# Fitting a minibinder to transposase InsO

A tryptophan at the end of a target helix offers a binder both a broad aromatic face and a hydrogen-bond donor. It belongs to transposase InsO from Actinomycetes, annotated together with its inactivated derivatives, and our sequence may be just one domain. The binder is a two-helix minibinder of 63 residues. Every structure and outcome here is computed rather than measured.

Target: MRLDTAEYAYSVEFLCEKLGVSKSGYYEWRNRPGSATNQRREDLKAFITRAFEASDGTYGYRRVHAQLARWGVTAGPELVRDLMRELGFRSCQPPPRRWSLTHPGLGEVPDLVGRDFTADKPGMKLVGDITYIPTGEGWLYLATVIDCCTKEVIGYAMDDHYKTPLITRAIRRAAQNRSLAPGAIFHSDRGVNYMSAEYAAVLKGLDIRRSSGRTGICFDNAMAESFFGALKNERVSRVVYPTRESARRDITHYIELWYNQRRLHSAIGYRPPREAHSEHLKSA

Starting binder: DDREERRERQIQEFYFYYLYVQFRLFRRRRRRRGDDGDDYDDEDDDFQEVYQNFKNIIRSILQ

Predicted starting complex, target first:
């Protein structure tokens, strides 16, 4: 046996002391039953379980794999998938597509986005849309403003109607929450609320350029629909809301504490939206 | 180099043990907090701190 092979490993006692963990506990843990391969698989299953539960059962293997990597747990994505199958973990299914709430407006507004829902910096390109959530008291309407750079919901509003004040509140809140670039683009569908003179005046006052996709083409506002799909798949389809207020509280929690803070997005390298924003501030 | 690979495997093994220990402590903290928190928020923040702390400790050893 070569003398130098043992000399390059750190002593167990040294590492335990530096990490503040028990040496006897380490040997008990290391010497538990099973082969080294089986022990690793059981450890990974425990971490996969934690990642899956932390997502409230919504993550598929790609997001679980990304979550493990963020925790410093290295495993191949196919192994993660295999172990999730072995554990019986399946992500939630998407809900059926919804009928659009918006109807064609009359004005002429150009399409400044062309289905490019990316931007180099925060505050340059924004997307808005409205959806509805069923409650025991009737529909709750949610208007959102999403930053194309970070995928963050930077403004939102909820009400028992979908009139223009709903979307103007969402926009004003976005402008209060984040610095918007002069001449920033706000993209929406051609719904009557987004084509109103009241709405146009708010955007002009904020130095925001209007953009609109083609009427009836669902892919022209796909990023806003991706957020609503996540919200509905991960919360709304899995909860019965007795009142509008209960739905409002749950959706606020979802946006502020889950979606913006913790939910990993493939489009931004499996980072949460607020982290992506913070990283752009460091680069600036 | 085979020596560096063995050292890296040792570090990874100790990270798994470190997480195992912290996982028990994390479960205890959740029980002490009671019923009023959102379960998944605290878990992710705690694990990010654990990973960062481990990296800082290992970095100081390797210097």
């Amino acid at each position: 046996m070569r003398l130098d092979t043992a000399e390059y490993a750190y002593s167990v006692e040294f590492l335990c002391e530096k990490l503040g963990v028990s040496k006897s506990g380490y040997y008990e843990w290391r010497n538990r039953p099973g082969s080294a391969t089986n022990q690793r698989r059981e450890d990974l299953k425990a971490f996969i379980t934690r990642a899956f539960e932390a997502s409230d059962g919504t993550y598929g293997y790609r997001r679980v794999h990304a979550q493990l990597a963020r925790w410093g747990v290295t495993a191949g994505p196919e192994l993660v998938r295999d172990l999730m199958r072995e554990l019986g973990f399946r992500s939630c299914q998407p809900p059926p597509r919804r009928w659009s709430l918006t109807h064609p407006g009359l004005g002429e507004v150009p399409d400044l986005v062309g289905r490019d829902f990316t931007a180099d910096k925060p505050g340059m390109k924004l997307v808005g849309d409205i959806t509805y959530i069923p409650t025991g008291e009737g529909w709750l309407y949610l208007a959102t403003v999403i930053d194309c750079c970070t995928k963050e919901v930077i403004g939102y509003a909820m009400d028992d109607h979908y009139k223009t004040p709903l979307i103007t509140r969402a926009i004003r809140r976005a402008a209060q929450n984040r610095s918007l670039a002069p001449g920033a683009i706000f993209h929406s569908d051609r719904g009557v609320n987004y084509m109103s003179a009241e709405y146009a005046a708010v955007l002009k006052g904020l130095d925001i350029r209007r953009s609109s996709g083609r009427t009836g083409i669902c892919f022209d506002n796909a990023m806003a629909e991706s957020f609503f799909g996540a919200l509905k798949n991960e919360r709304v389809s899995r909860v019965v809301y007795p009142t509008r207020e209960s739905a409002r509280r749950d959706i606020t929690h979802y946006i502020e504490l889950w979606y913006n803070q913790r939910r990993l997005h493939s489009a931004i390298g499996y980072r949460p939206p607020r982290e992506a924003h913070s990283e752009h501030l460091k680069s600036a | 180099d085979d020596r560096e690979e063995r050292r890296e495997r040792q570090i990874q093994e100790f990270y798994f043990y470190y997480l195992y220990v912290q996982f028990r402590l994390f479960r205890r903290r959740r029980r002490r907090r009671g019923d009023d928190g959102d379960d998944y928020d605290d878990e992710d923040d705690d694990f990010q701190e654990v990973y960062q702390n481990f990296k800082n400790i290992i970095r100081s050893i390797l210097q």

That tryptophan is the target's Trp71. Each variant mutates the baseline, meaning the best binder so far, and is compared with it.

## 1. Tyr51Thr

Tyr51, in the binder's second helix, rests on the target's Arg70, Trp71 and Gly72. Is the binder worse after Tyr51Thr?

Yes, it is predicted to bind far worse, and no reliable complex emerges. Threonine is probably too short to cover this surface, and it is less suited to a helix.

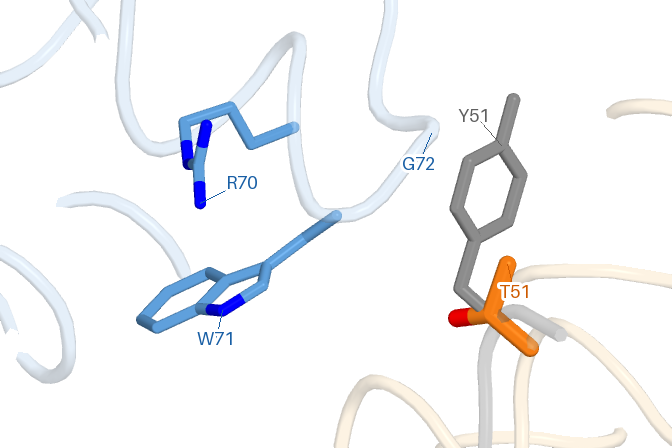
Tyr51Thr overlaid on the baseline pose near target Arg70, Trp71 and Gly72, with the old side chain gray, the new one orange and the target's residues blue. Throughout, dashed lines are the polar contacts of just the one model drawn; the text follows the consensus of the predictions, so the two can differ.

## 2. Arg7Ile/Phe14Gly/Glu43Arg

In the first helix, Arg7 touches target Tyr8 and Tyr10, while Phe14 lies against target Val12, Leu15, Cys16, Leu19 and Tyr26. In the second, Glu43 pairs with target Arg50. What does this trio do to complex formation?

It is predicted to be strongly disfavoured, with no dependable pose. Glycine plausibly empties a hydrophobic patch and loosens the helix, and arginine may repel target Arg50, but the effects cannot be separated.

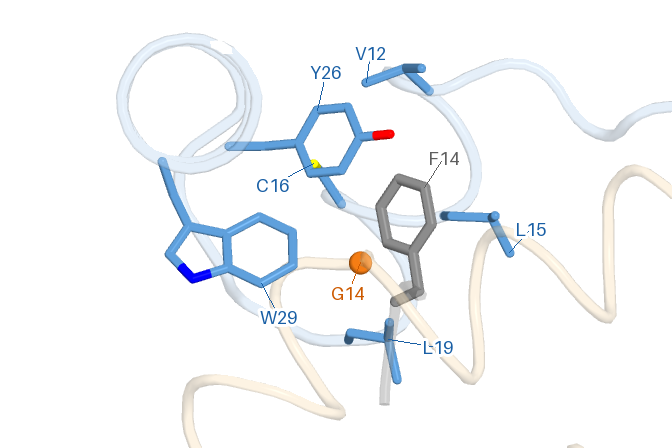
Phe14Gly overlaid on the baseline pose beside target Val12, Leu15, Cys16, Leu19, Tyr26 and Trp29.

## 3. Arg6Ala/Arg9Ala/Leu62Phe

Neither first-helix arginine makes a lasting target contact, and Leu62, near the binder's end, leans on target Tyr10. Is binding preserved?

Predicted binding is preserved and improved, making this the new baseline. Ala9 meets target Leu3, Ala6 grazes Leu3 and Glu7, and Phe62 stays on Tyr10. Small, helix-friendly alanines may let the target approach, or the new ring may suit the tyrosine better.

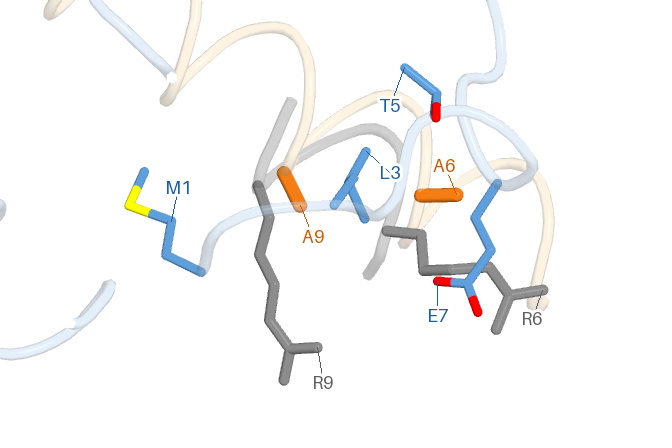
Arg6Ala and Arg9Ala with target Met1, Leu3, Thr5 and Glu7.

## 4. Gln10Phe

The binder's Gln10, in the first helix, hydrogen-bonds to the backbone of target Ala9 and Tyr10 and touches Leu3, Tyr8 and Leu15. Does Gln10Phe make a poorer binder?

No, predicted binding is about the same, so the baseline stays. The ring contacts target Leu3, Tyr8, Ser11, Val12 and Leu15, perhaps making up for the lost hydrogen bonds.

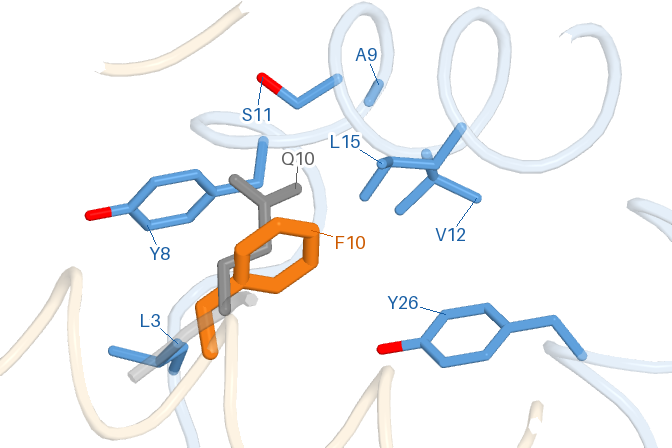
Gln10Phe among target Leu3, Tyr8, Ala9, Ser11, Val12, Leu15 and Tyr26.

## 5. Arg7Phe/Phe14Gln/Phe23Lys

Along the first helix, Arg7 now touches target Ala9 and Tyr10, Phe14 covers the patch around target Leu15, and Phe23 meets target Arg50. How does complex formation respond?

It is predicted to suffer greatly, and the binder finds no convincing placement. A polar amide on hydrophobic surface and a lysine beside an arginine are both plausible causes.

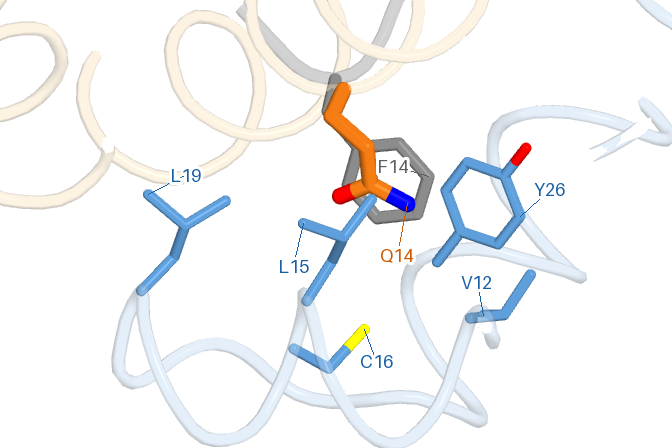
Phe14Gln overlaid on the baseline pose near target Val12, Leu15, Cys16, Leu19 and Tyr26.

## 6. Phe54Leu

Phe54, in the second helix, touches only target Leu19. Does binding survive Phe54Leu?

No, predicted binding falls sharply, leaving no trustworthy pose. So small a contact hardly explains this. The ring may also brace the binder's helices against each other in a way leucine cannot.

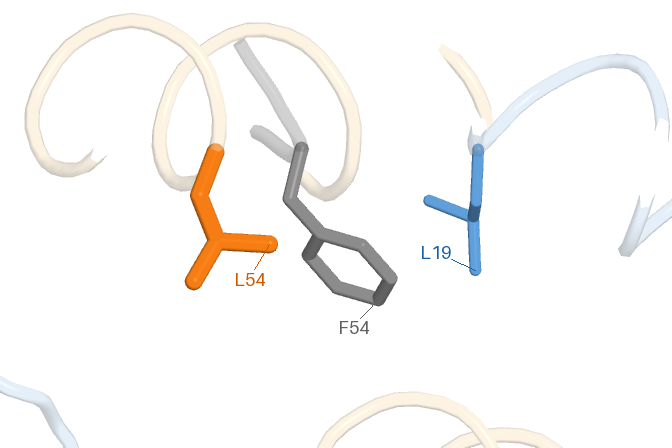
Phe54Leu beside target Leu19.

## 7. Asp42Lys/Glu43Tyr/Ile57Thr

In the second helix, Asp42 and Glu43 form salt bridges with target Arg262 and Arg50 respectively, and Ile57 rests on target Lys18 and Leu19. Is this variant a worse binder?

No, it is expected to bind about as well, and the baseline stands. Lys42 sits by target Asp56 but also near the like-charged Arg235. Tyr43 reaches target His253 and Trp258, with a backbone hydrogen bond to Arg262, while Thr57 keeps the old contacts. The two salt bridges appear replaceable.

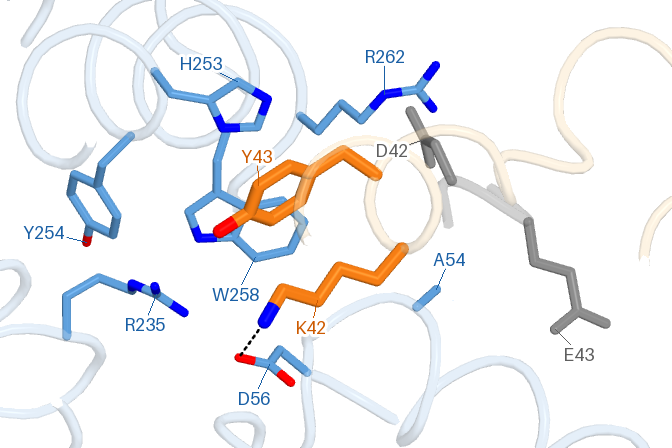
Asp42Lys and Glu43Tyr, with the old binder overlaid on the new pose, near target Asp56, Arg235, His253, Trp258 and Arg262.

## 8. Asp46Phe

Asp46, in the second helix, has no consistent target partner. What would you expect Asp46Phe to do to complex formation?

It is predicted to be favoured, and the mutation joins the baseline. Phe46 has no consistent partner either, although the binder's distant Asp2 gains a salt bridge with target Arg2. The contacts offer no clear explanation. Removing an aspartate from an acidic stretch may steady the helix.

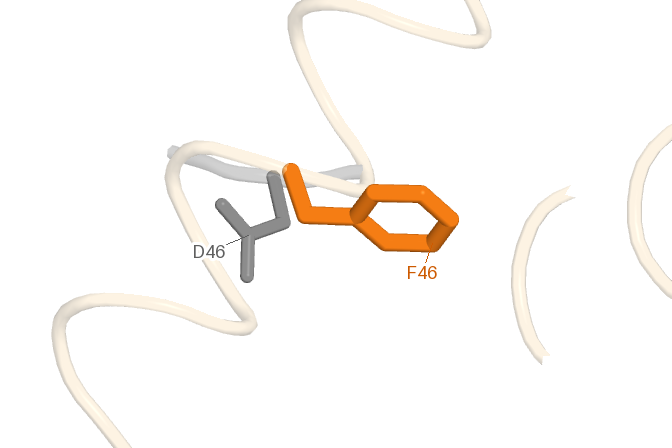
Asp46Phe, with no target residue close enough to draw.

## 9. Phe14Met/Tyr17Trp/Tyr51His

The binder's Phe14 covers the hydrophobic patch, and its Tyr51 lies on target Trp71 and Gly72. Tyr17, in the first helix, touches target Val21, Gly25, Tyr26 and Trp29 and hydrogen-bonds to the backbone of Ser22 and Tyr26. Is binding maintained?

No, the model has it greatly reduced. Met14 retains only target Leu15 and Tyr26, Trp17 keeps the packing but loses the hydrogen bonds, and His51 merely brushes the Trp71 region. The lost bonds and thinner cover at position 51 are reasonable suspects, though neither is isolated.

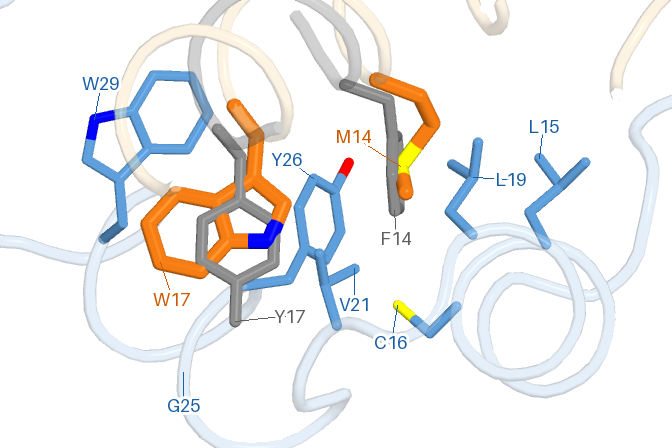
Phe14Met and Tyr17Trp with target Leu15, Cys16, Leu19, Val21, Gly25, Tyr26 and Trp29.

## 10. Phe16Met

Phe16, in the first helix, nestles among target Trp29, Asp43, Leu44, Phe47 and Val73. Does Phe16Met weaken the binder?

No, computed binding is much the same, and the baseline is kept. Methionine still reaches target Trp29 and Phe47, suggesting that a flexible hydrophobic chain is enough here.

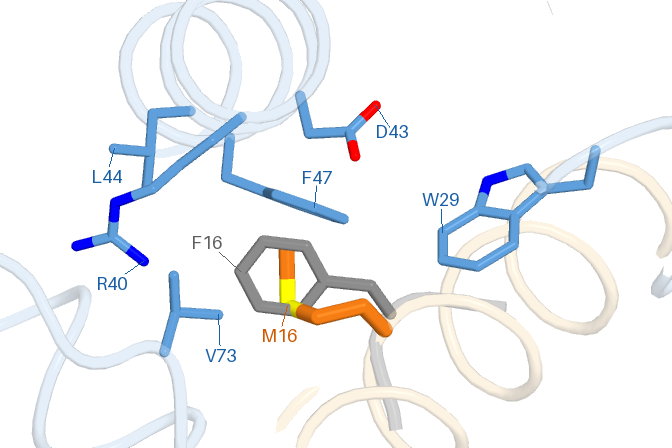
Phe16Met among target Trp29, Arg40, Asp43, Leu44, Phe47 and Val73.

## 11. Glu13Pro/Tyr18Phe/Phe47Ala

In the first helix, Glu13 hydrogen-bonds to target Tyr26, touches Trp29 and pairs with Arg30, while Tyr18 meets target Leu19. The binder's Phe47, in the second helix, contacts the target's Phe47, Arg50 and Trp71. How does complex formation fare?

It is predicted to be heavily disfavoured, with no credible pose. Proline probably disrupts the helix as well as removing polar bonds, and alanine gives up a large packing surface. Tyr18Phe cannot be judged in this company.

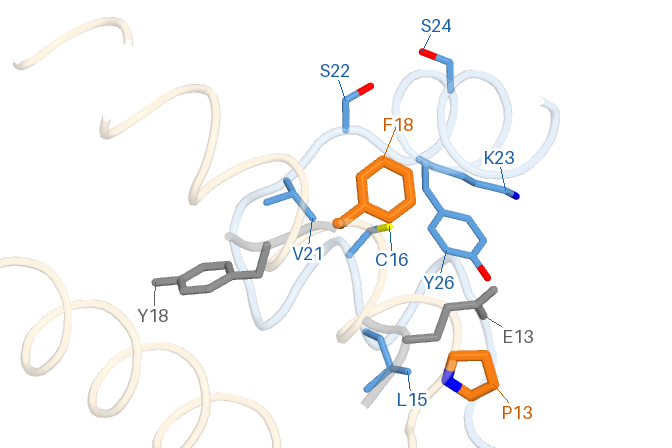
Glu13Pro and Tyr18Phe overlaid on the baseline pose near target Leu15, Cys16, Val21, Ser22, Lys23, Ser24 and Tyr26.

## 12. Phe14Met/Phe16Met/Arg27Glu

The binder's Phe14 and Phe16 occupy their hydrophobic sites, while Arg27, further along the same helix, has no regular target contact. Is binding retained?

Yes, in the prediction it is essentially preserved, and the baseline is unchanged. Met14 touches target Leu15, Cys16, Leu19 and Tyr26, Met16 holds Trp29 and Phe47, and Glu27 skims Arg50. This suggests that Phe14Met alone does not account for the loss in variant 9.

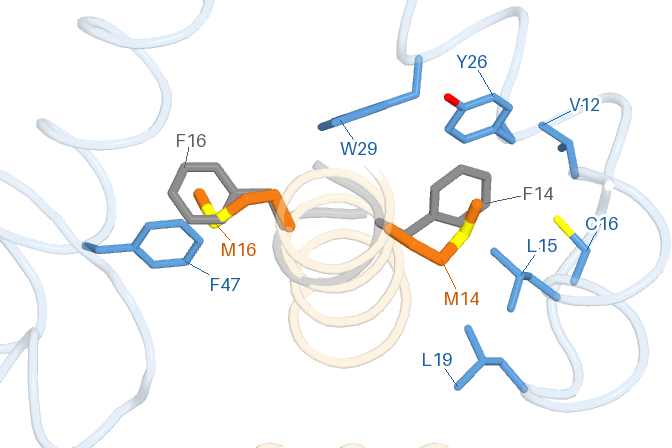
Phe14Met and Phe16Met with target Val12, Leu15, Cys16, Leu19, Tyr26, Trp29 and Phe47.

## 13. Gln22Lys/Glu43Thr/Phe47Tyr

Gln22, in the first helix, lacks a stable target contact. Glu43 pairs with target Arg50, and the binder's Phe47 lies against target Phe47, Arg50 and Trp71. Is the binder worse for these mutations?

No, it is predicted to bind better and becomes the baseline. Tyr47 keeps the ring's contacts and adds a hydrogen bond to target Arg50, which Thr43 only grazes. Lys22 stays unengaged. The new bond is an appealing explanation, but credit belongs to the set.

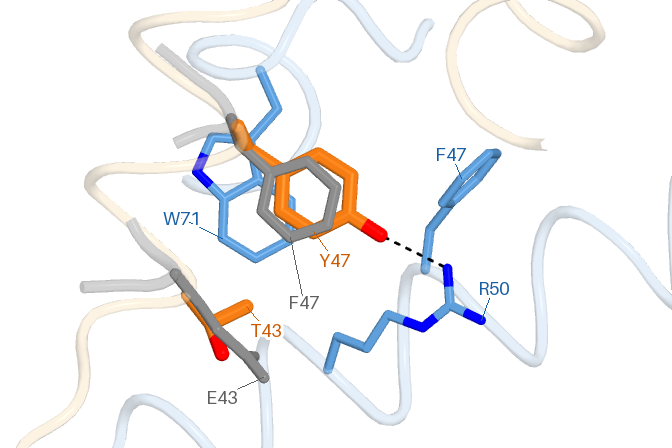
Glu43Thr and Phe47Tyr beside target Phe47, Arg50 and Trp71.

## 14. Phe14Met/Phe16Met/Gln48Ala

The binder's Phe14 sits by target Leu15 and its Phe16 by target Trp29. Gln48, in the second helix, lightly touches target Arg70 and Trp71. What happens to complex formation?

It is predicted to be largely unaffected, so the baseline remains. Both methionines keep hydrophobic contacts, with Met16 reaching target Val73 too. Ala48 just brushes Trp71, so the glutamine probably contributes little.

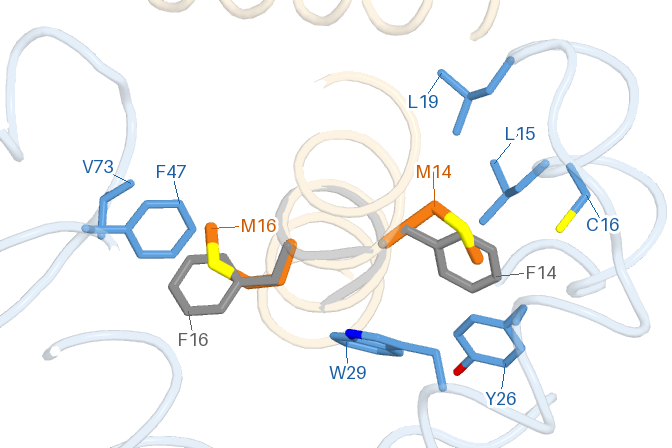
Phe14Met and Phe16Met with target Leu15, Cys16, Leu19, Tyr26, Trp29, Phe47 and Val73.

## 15. Phe14Met/Leu25Arg/Asn56Arg

The binder's Phe14 covers its usual patch, while Leu25 and Asn56, one in each helix, have no persistent target contacts. Is binding preserved?

Yes, modelled binding is about the same, and the baseline holds. Met14 keeps all the old partners except target Val12. Neither arginine engages the target, which probably explains why they are tolerated.

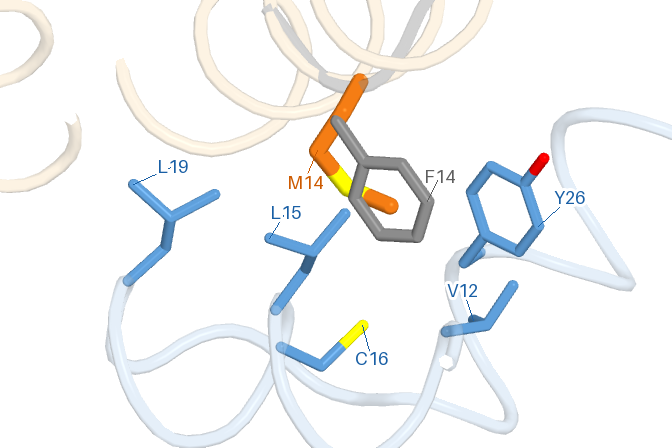
Phe14Met beside target Val12, Leu15, Cys16, Leu19 and Tyr26.

## What the target wants

The best design is variant 13, which carries Arg6Ala/Arg9Ala/Gln22Lys/Glu43Thr/Asp46Phe/Phe47Tyr/Leu62Phe. It is predicted to bind far better than the starting binder, with a confidently modelled interface.

Final binder: DDREEAREAQIQEFYFYYLYVKFRLFRRRRRRRGDDGDDYDDTDDFYQEVYQNFKNIIRSIFQ

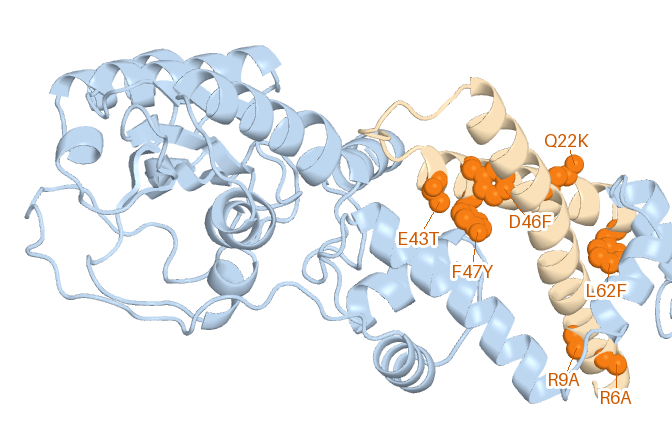
The whole final complex, with the target pale blue, the binder pale orange and side chains that differ from the start as orange spheres.

The predictions favor sizeable hydrophobic side chains at binder positions 14 and 16, facing target Leu15 and Trp29 respectively. Phenylalanine and methionine both serve. They also favor keeping the binder's Tyr51 against target Trp71 and its Phe54 against target Leu19, since shrinking either one alone is very costly.

On evidence from combined mutations, they favor keeping the binder's Glu13 and Tyr17 for their polar bonds around target Tyr26, and placing tyrosine at position 47 beside target Arg50. Alanines at 6 and 9 with phenylalanine at 62 help as a group, and phenylalanine at 46 helps without a steady contact. Position 10 accepts glutamine or phenylalanine, and the acids at 42 and 43 appear dispensable.

The changes to avoid, each seen only alongside other mutations in poorly predicted variants, are glycine or glutamine at 14, proline at 13, tryptophan at 17, alanine at 47, histidine at 51, and positive charges facing target Arg50.